Shaping an antibody against a DinB family protein

A glutamate on a helix of the target lies where both chains of an antibody meet it, flanked by VL arginines and hydrophobic VH side chains. The target is a DinB family protein from a Chloroflexota bacterium, and the binder is an antibody Fv. All structures and binding effects here are computed, not measured, and may be mistaken.

Target sequence: MAEITNAEEAHAELDQAREEFRELVLGLSGEEWNHISDNAAWTNGQLCWHVAFTASGGTLRVTRLRQNKDVKPPAPLMAVLNVLSLWLVRIRSRGATPDSVLEFFDERLAATRGAIETVAEDEWGNGGEFLGEQMTVGSSFGFLRGHISEHAAQMRRS

Starting design: VH: QVQLLESGGKLVKPGGSLRLSCAASGFSFEFILMIWIRQAPGKGLEWISYIDYLGLYKIYADSLMGRFTISRDNAKNSLYLQMNSLRTEDTAVYYCARLGFGESKSGFSSFGLDHWGQGTLVTVSS VL: DIVMTQSPLSLPVTPGEPASISCRSSQSLVTKSGLNRLEWYLQKPGQSPQLLIYLASNRFSGVPDRFSGSGSGTDFTLKISRVEAEDAGVYYCMQRRSPPLTFGGGTKVEIK

The two are predicted to dock like this:
């Protein structure tokens, strides 16, 4: 991942994430939208909704990483959260369409863009562990593109 | 249309307390960084505070000396400013504003404060 | 805190003539990417402020092309090529290079 050390670079990274997400969503046919993905808990459309839901996650990461603190819950809580997240996606994504998911992504991305604007010049290199990886405030803005790419690989296409 | 409407401004005695509200509509308020700004009569603009969408990151102007608290209720699309230990120098019109973003020719841009409310007058006088 | 200094404090202008407003910051507002984190606002009489120029030189949507912003680093200028009656009000620069956000003291443009 390229080093991100200022707000303009961070916004450009999010712009690329947005473009890649739009390509992913718009590349699915209406039939493919409803196919079960390789993530067997979700359809392709539900997987897209999940990705869109996570687009606001940069706010929490910045809050912790700027203080040189890790961003991780205890392991037993992770197991509970994984089960709850499966049901959250199923319930909250009911009726989601490609257009509604793209709008949802953009709305949630605005939160992460707001977090970029709060980062002081000397905070970009602060960091800690997030989901088993060492990150800085700057590099954390690259997480979303990797997340999109990982889930794109789980889409089932005809 | 984006709309921001402040309310709650009134005459208060020194040492008193007051809570201002800002009602938002026409945009997804729950994901937007929000800001309070004030303007004393005949004076310039002074930034007071901003708050991120979760309320986890709040920054205040040092001049407030811990007397004001910013908060939000995303379910009600509302931003708040709790003002305590009010002084005569807190007399001002209080504006809420949002941080704006959008596409530009050079990519995505932050516009600064692209929408402001109409303001609400707080008068602190004995 | 970054101090923003505007000049002049008051600027009487004949309609149709140009106007120029200066804003100086105590620290550079340029980021590593070369962008200047400075905005200009207009507050017309009896109204709330409105955004005119963002990132030193970009006109916000709906702003007439007679308004232009220029400058870099610590010195910035707002120009109005031909002042109209509706341009009367107080103009503020604001930096958002680093918190706290700070405004200039304002320049009152009056139509003679």
């Amino acid at each position: 991942m390229a080093e991100i050390t200022n707000a303009e670079e961070a916004h450009a990274e999010l712009d690329q994430a947005r473009e890649e997400f739009r390509e992913l969503v718009l590349g699915l046919s209406g039939e493919e939208w409803n196919h079960i993905s390789d993530n067997a808990a979700w359809t392709n459309g539900q997987l897209c909704w999940h990705v869109a839901f996570t687009a606001s996650g940069g706010t929490l990461r910045v809050t912790r990483l700027r203080q040189n603190k890790d961003v991780k819950p205890p392991a037993p809580l992770m197991a509970v959260l994984n089960v709850l997240s499966l049901w959250l996606v199923r319930i909250r994504s009911r009726g989601a369409t490609p257009d509604s998911v793209l709008e949802f992504f953009d709305e949630r991305l605005a939160a992460t863009r707001g977090a970029i604007e709060t980062v002081a010049e000397d905070e970009w290199g602060n960091g800690g562990e997030f989901l088993g990886e060492q990150m800085t405030v700057g590099s954390s803005f690259g997480f979303l593109r990797g997340h999109i790419s990982e889930h794109a690989a789980q889409m089932r296409r005809s | 249309q984006v709309q921001l409407l402040e309310s709650g401004g009134k005459l208060v005695k020194p040492g008193g307390s007051l809570r201002l509200s800002c009602a938002a509509s026409g945009f997804s308020f729950e994901f937007i960084l929000m800001i309070w700004i004030r303007q004393a009569p005949g004076k310039g603009l002074e930034w007071i505070s901003y708050i991120d969408y979760l309320g986890l990151y709040k920054i205040y102007a040092d001049s407030l000396m811990g007397r004001f608290t910013i908060s939000r209720d995303n379910a009600k699309n509302s931003l708040y400013l709790q003002m305590n230990s009010l002084r005569t120098e807190d007399t001002a019109v209080y504006y809420c504003a949002r941080l704006g973003f959008g596409e530009s020719k050079s990519g995505f841009s932050s516009f600064g404060l692209d929408h402001w409310g109409q303001g609400t007058l707080v008068t602190v006088s004995s | 805190d970054i101090v923003m200094t505007q000049s002049p404090l008051s600027l009487p202008v004949t309609p149709g003539e140009p106007a120029s407003i200066s804003c100086r910051s105590s620290q550079s507002l340029v980021t590593k990417s070369g962008l200047n984190r400075l905005e200009w606002y207009l507050q017309k009489p009896g109204q709330s402020p409105q955004l005119l120029i963002y990132l030193a030189s970009n006109r916000f949507s709906g702003v007439p092309d007679r308004f232009s912003g220029s400058g870099s680093g610590t010195d910035f200028t707002l120009k109005i090529s031909r002042v109209e009656a509706e341009d009367a009000g107080v103009y503020y620069c604001m930096q958002r290079r680093s918190p706290p956000l700070t405004f200039g003291g304002g320049t009152k443009v009056e139509i003679k």

Numbering is sequential along each chain. Binder residues are marked VH or VL, and unmarked residues belong to the target. The glutamate is Glu117, which forms salt bridges with VL Arg37 and VL Arg96. The mostly helical site also includes Glu8 near the N-terminus, the stretch from Glu107 to Thr118, and a patch around Thr59. Each variant is made from the working design, the best so far, and compared with it.

What happens when p.Phe101Tyr adds a hydroxyl to a ring in the third VH loop? The variant is expected to be a weaker binder. VH Phe101 rests against His11, Arg113, Gly114 and Glu117. Because glycine has no side chain, a ring can lie close to the helix here, and there may be no room or partner for a hydroxyl. The variant yields no reliable model of the complex, so this remains an inference.

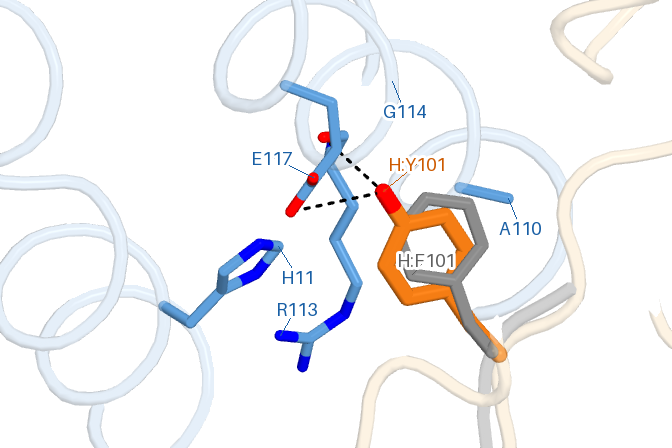
VH p.Phe101Tyr near His11, Arg113, Gly114 and Glu117, with the old side chain in gray, the new one in orange and target residues in blue. In every panel, a dashed line is a polar contact in that particular model; only those that persist from model to model count as bonds in the text.

How does p.Phe31Leu in the first VH loop fare together with p.Arg96Asp in the third VL loop? The pair is predicted to destabilize the complex. VH Phe31 covers Glu107, Arg108 and Ala111, and leucine offers less surface for that job. Aspartate at VL 96 would replace the salt bridge to Glu117 with a meeting of like charges. Either could be responsible, and the variant's placement is too uncertain to say more.

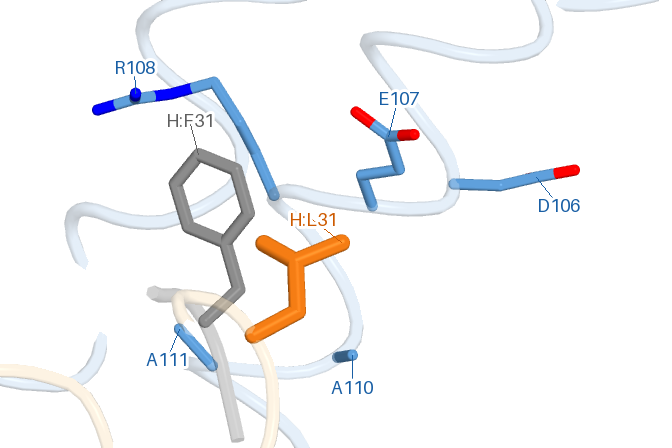
VH p.Phe31Leu near Glu107, Arg108 and Ala111, with the variant laid onto the earlier design's pose.

What does p.Tyr57Asp do in the second VH loop? It is expected to make a weaker binder. VH Tyr57 leans on Arg66 and Thr118, hydrogen bonding to the arginine and to the threonine's backbone. An aspartate might pair with Arg66 in principle, but it is short and has no broad face for packing. No dependable pose emerges, and the result suggests that an opposite charge cannot stand in for the ring.

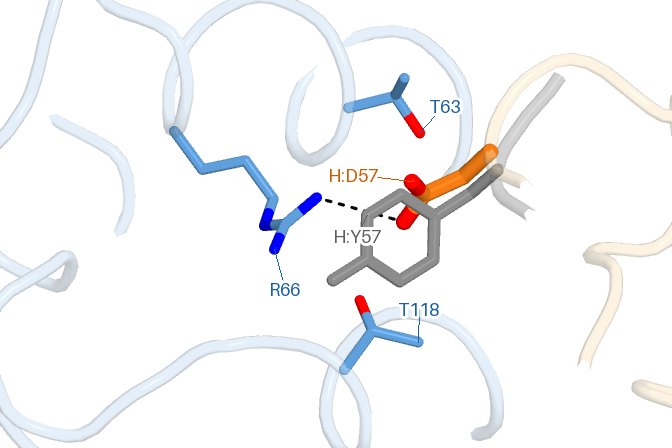
VH p.Tyr57Asp beside Thr63, Arg66 and Thr118.

How does the third VH loop respond to p.Phe108Tyr? The predicted stability of the complex is about the same. Both rings lie against Arg113, and the hydroxyl adds no hydrogen bond to the target. This position seems to have room for a polar tip without profiting from it. The starting sequence remains the working design.

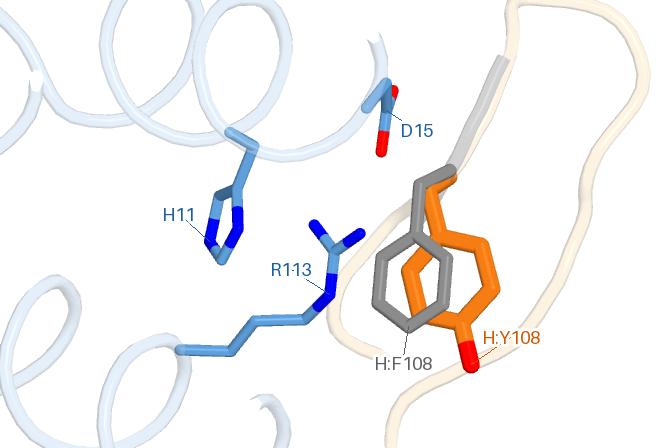
VH p.Phe108Tyr near His11, Asp15 and Arg113.

What if the same loop receives a positive charge through p.Phe101Lys? This substitution is predicted to destabilize the complex. Lysine could conceivably reach Glu117, but it gives up the flat surface over Gly114 and brings its charge near Arg113. The model cannot place the variant with confidence. Taken with the tyrosine result, this points to a preference for a wholly nonpolar ring at VH 101.

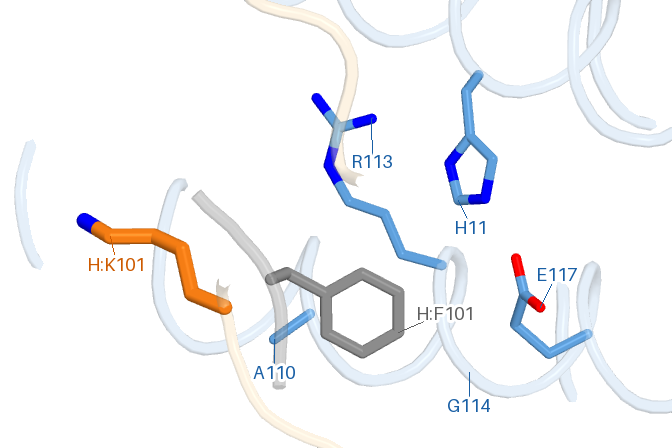
VH p.Phe101Lys near Arg113, Gly114 and Glu117, with the variant laid onto the earlier design's pose.

What comes of swapping one isomer for another with p.Leu33Ile in the first VH loop? A weaker binder is expected. VH Leu33 sits against Gly114. Isoleucine is similarly hydrophobic but branches nearer the backbone, which could disturb either that close approach or the loop itself. Without a trustworthy pose, the cause stays open.

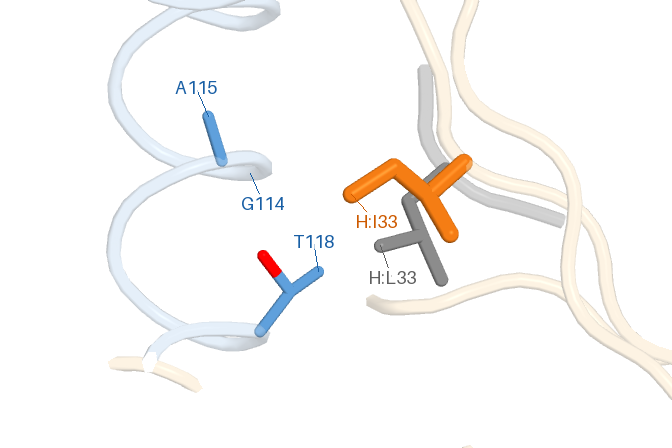
VH p.Leu33Ile beside Gly114, Ala115 and Thr118.

And if p.Leu33Ala and p.Tyr57Ala shorten side chains in the first and second VH loops? Together they are predicted to destabilize the complex, so the starting sequence is kept again. Alanines would probably leave gaps where the leucine met Gly114 and the tyrosine met Arg66 and Thr118. The bound arrangement is uncertain, and the loss cannot be assigned to either substitution.

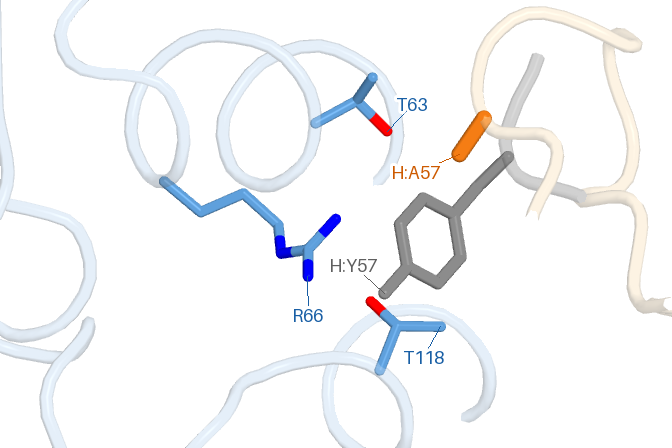
VH p.Tyr57Ala near Thr63, Arg66 and Thr118.

What follows from p.Tyr53His in the second VH loop? The variant is expected to be a stronger binder and becomes the working design. The tyrosine hydrogen bonded to Ser56 and packed against Ser56, Thr59 and Ala111. Histidine lets go of Ser56 and hydrogen bonds to Thr59 instead, while still touching Thr59 and Ala111. Nearby, VH Leu54 now meets Thr59 and VH Leu56 meets Thr63. The smaller ring may allow the whole loop to settle closer to this helix.

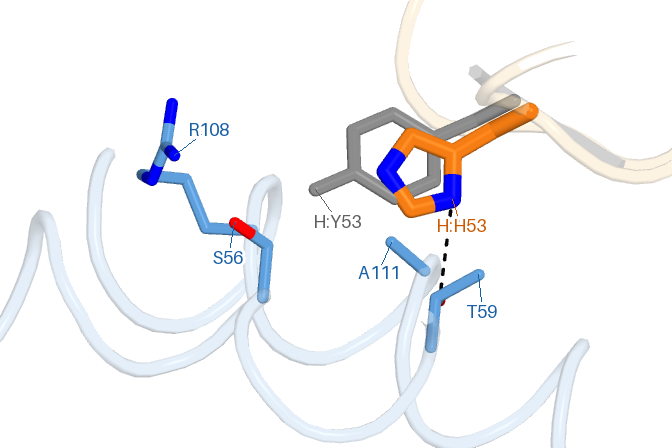
VH p.Tyr53His among Ser56, Thr59, Arg108 and Ala111.

Where does the design stand after p.Tyr57His in the second VH loop and p.Pro99Val in the third VL loop? The combination is predicted to stabilize the complex, and both substitutions are carried forward. VH His57 keeps the packing against Arg66 and Thr118, though the hydrogen bond to Arg66 disappears. VL 99 makes no persistent contact with the target as either proline or valine. These contacts do not explain the gain, and neither substitution can be credited alone. Still, alongside the aspartate and alanine variants, the result suggests that a ring matters more at VH 57 than that hydrogen bond.

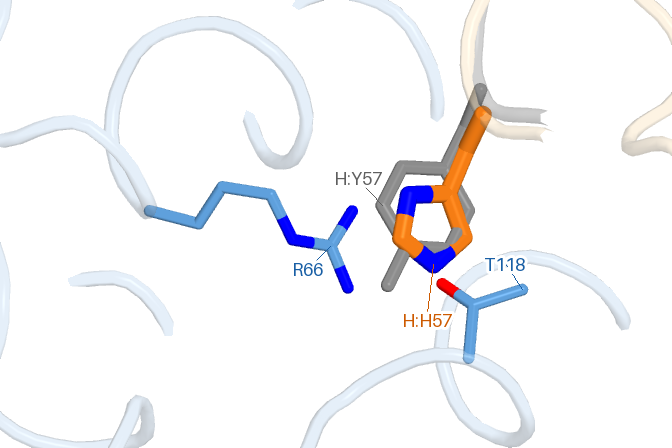
VH p.Tyr57His beside Arg66 and Thr118.

What is the effect of p.Leu35Ile in the first VL loop? It is expected to give a stronger binder, and it joins the working design. Isoleucine rests on Glu8 just as leucine did. The differences lie elsewhere: VL Ser33 gains a hydrogen bond to Asn6, and VH Phe108 loses a contact with Asp15. Branching near the backbone may adjust how the loop sits, although the contacts offer no firm explanation.

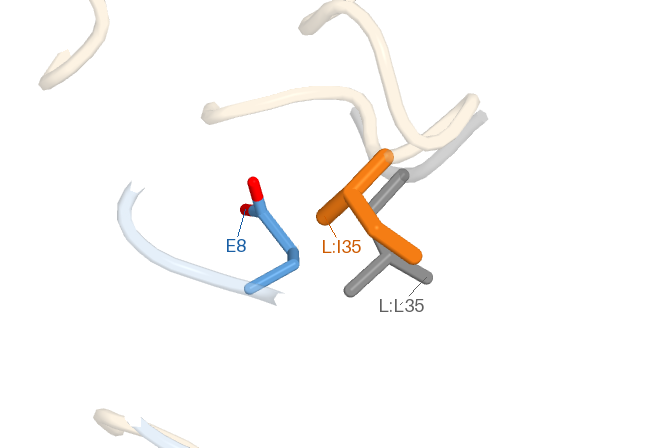
VH-partnered light chain substitution VL p.Leu35Ile next to Glu8.

What happens when p.Ser33Ala removes a hydroxyl from that VL loop? Predicted binding is essentially unchanged, and the working design keeps its serine. Alanine still touches Glu8 but cannot hydrogen bond to Asn6. That bond therefore seems to be worth little, perhaps because water can satisfy the same groups. It is also unlikely to be the whole reason for the preceding gain.

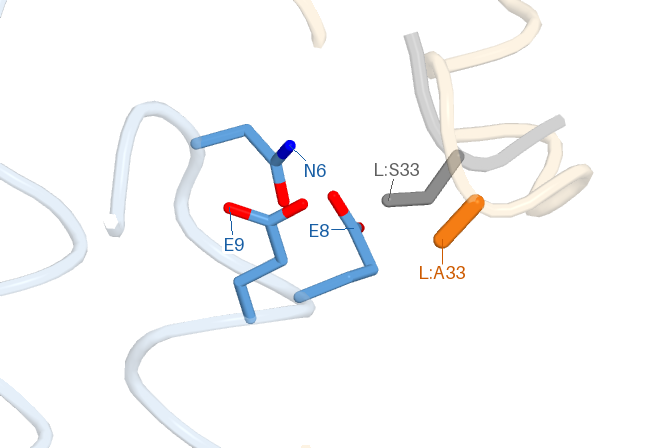
VL p.Ser33Ala near Asn6, Glu8 and Glu9.

How does the second VH loop take p.His53Arg? The variant is expected to be a much weaker binder, and the histidine stays. VH His53 fits against Thr59 and Ala111 and hydrogen bonds to the threonine. Arginine is long and charged, and these neighbors offer it no acidic partner. No credible pose is found, but the order of histidine, then tyrosine, then arginine suggests a confined spot suited to a compact ring.

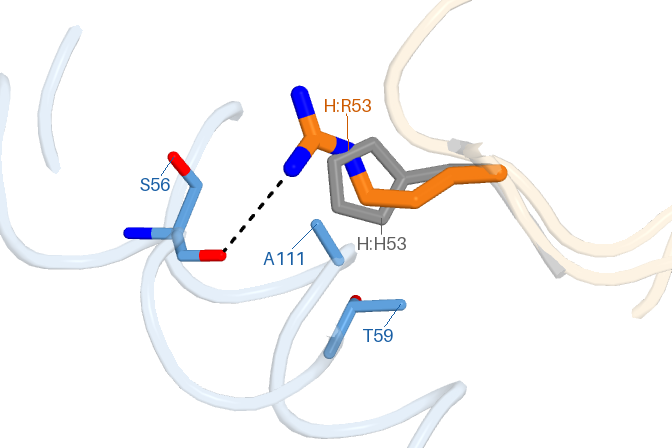
VH p.His53Arg near Ser56, Thr59 and Ala111.

What does exchanging an acid for a ring with p.Glu103Tyr do in the third VH loop? It is predicted to stabilize the complex and enters the working design. The glutamate only grazed Arg18. Tyrosine packs against Arg18, Asp106 and Arg113, and also hydrogen bonds to Arg113, while VH Phe101 loses touch with His11. Aromatic rings lie well along arginine side chains, so the gain plausibly comes from covering a little-used surface. Removing a negative charge near Asp106 may help too.

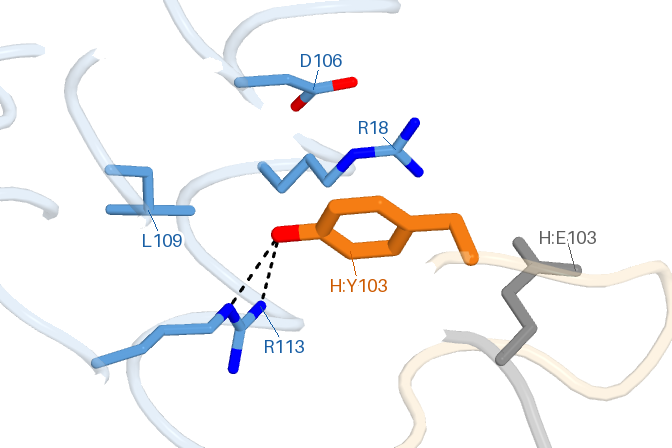
VH p.Glu103Tyr among Arg18, Asp106, Leu109 and Arg113.

What about the opposite kind of exchange, with p.Phe101Glu and p.Phe108Asp in the same VH loop? The pair is predicted to destabilize the complex severely and is set aside. In the working design, VH Phe101 covers Arg113, Gly114 and Glu117, while VH Phe108 meets His11 and Arg113. Acids might attract Arg113, but they remove both rings and put negative charge near Glu117. The variant has no convincing pose, and each substitution's share is unknown.

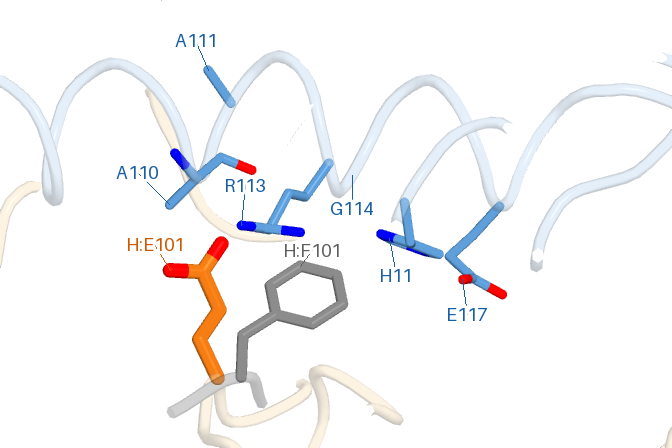
VH p.Phe101Glu near His11, Arg113, Gly114 and Glu117.

How do p.Ser28Tyr in the first VH loop and p.Ser33Ile in the first VL loop fare together? A far weaker binder is expected, so both serines remain. VH Ser28 touches and hydrogen bonds to Glu107, and VL Ser33 lies against Glu8 while bonding to Asn6. Since alanine was tolerated at VL 33, crowding is a likelier cause than the lost bond to Asn6. With no secure pose, the trouble could lie at either position or both.

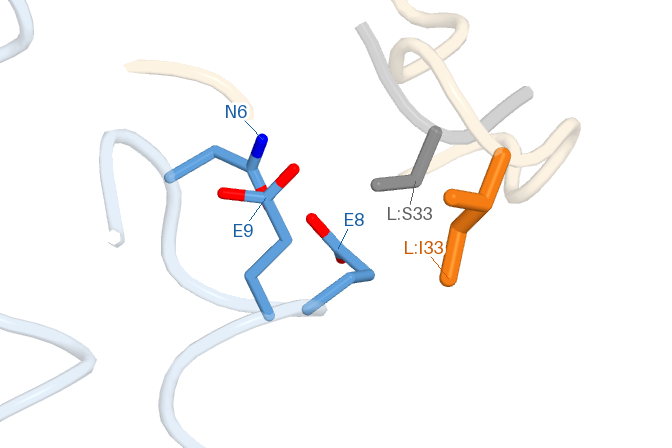
VL p.Ser33Ile near Asn6, Glu8 and Glu9.

The best design overall carries VH p.Tyr53His, p.Tyr57His and p.Glu103Tyr, with VL p.Leu35Ile and p.Pro99Val. It is expected to be a much stronger binder than the starting design, and its interface is modelled with confidence.

Final design: VH: QVQLLESGGKLVKPGGSLRLSCAASGFSFEFILMIWIRQAPGKGLEWISYIDHLGLHKIYADSLMGRFTISRDNAKNSLYLQMNSLRTEDTAVYYCARLGFGYSKSGFSSFGLDHWGQGTLVTVSS VL: DIVMTQSPLSLPVTPGEPASISCRSSQSLVTKSGINRLEWYLQKPGQSPQLLIYLASNRFSGVPDRFSGSGSGTDFTLKISRVEAEDAGVYYCMQRRSVPLTFGGGTKVEIK

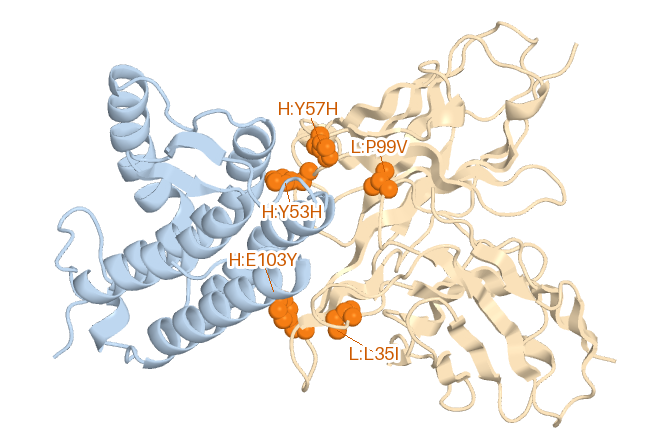
The whole final complex, with the target in pale blue, the binder in pale orange and the side chains that differ from the start as orange spheres.

The predictions favor a binder that covers this target's helices with rings. That means phenylalanine at VH 101 over Gly114, tyrosine at VH 103 against Arg18, Asp106 and Arg113, and phenylalanine or tyrosine at VH 108. Histidine suits VH 53 beside Thr59, and a ring suits VH 57 against Arg66 and Thr118. Near Glu8, the predictions favor isoleucine at VL 35 and accept serine or alanine at VL 33. VH Ser28, VH Phe31 and the VL arginines at 37, 96 and 97, which pair with Glu8, Glu117 and Glu121, persist in the modelled interface, though none was varied alone.

The predictions disfavor a hydroxyl or charge at VH 101, arginine at VH 53, aspartate at VH 57 and isoleucine in place of VH Leu33. On the less direct evidence of paired substitutions, they also discourage an acid facing Glu117 and bulky side chains in place of VH Ser28 and VL Ser33.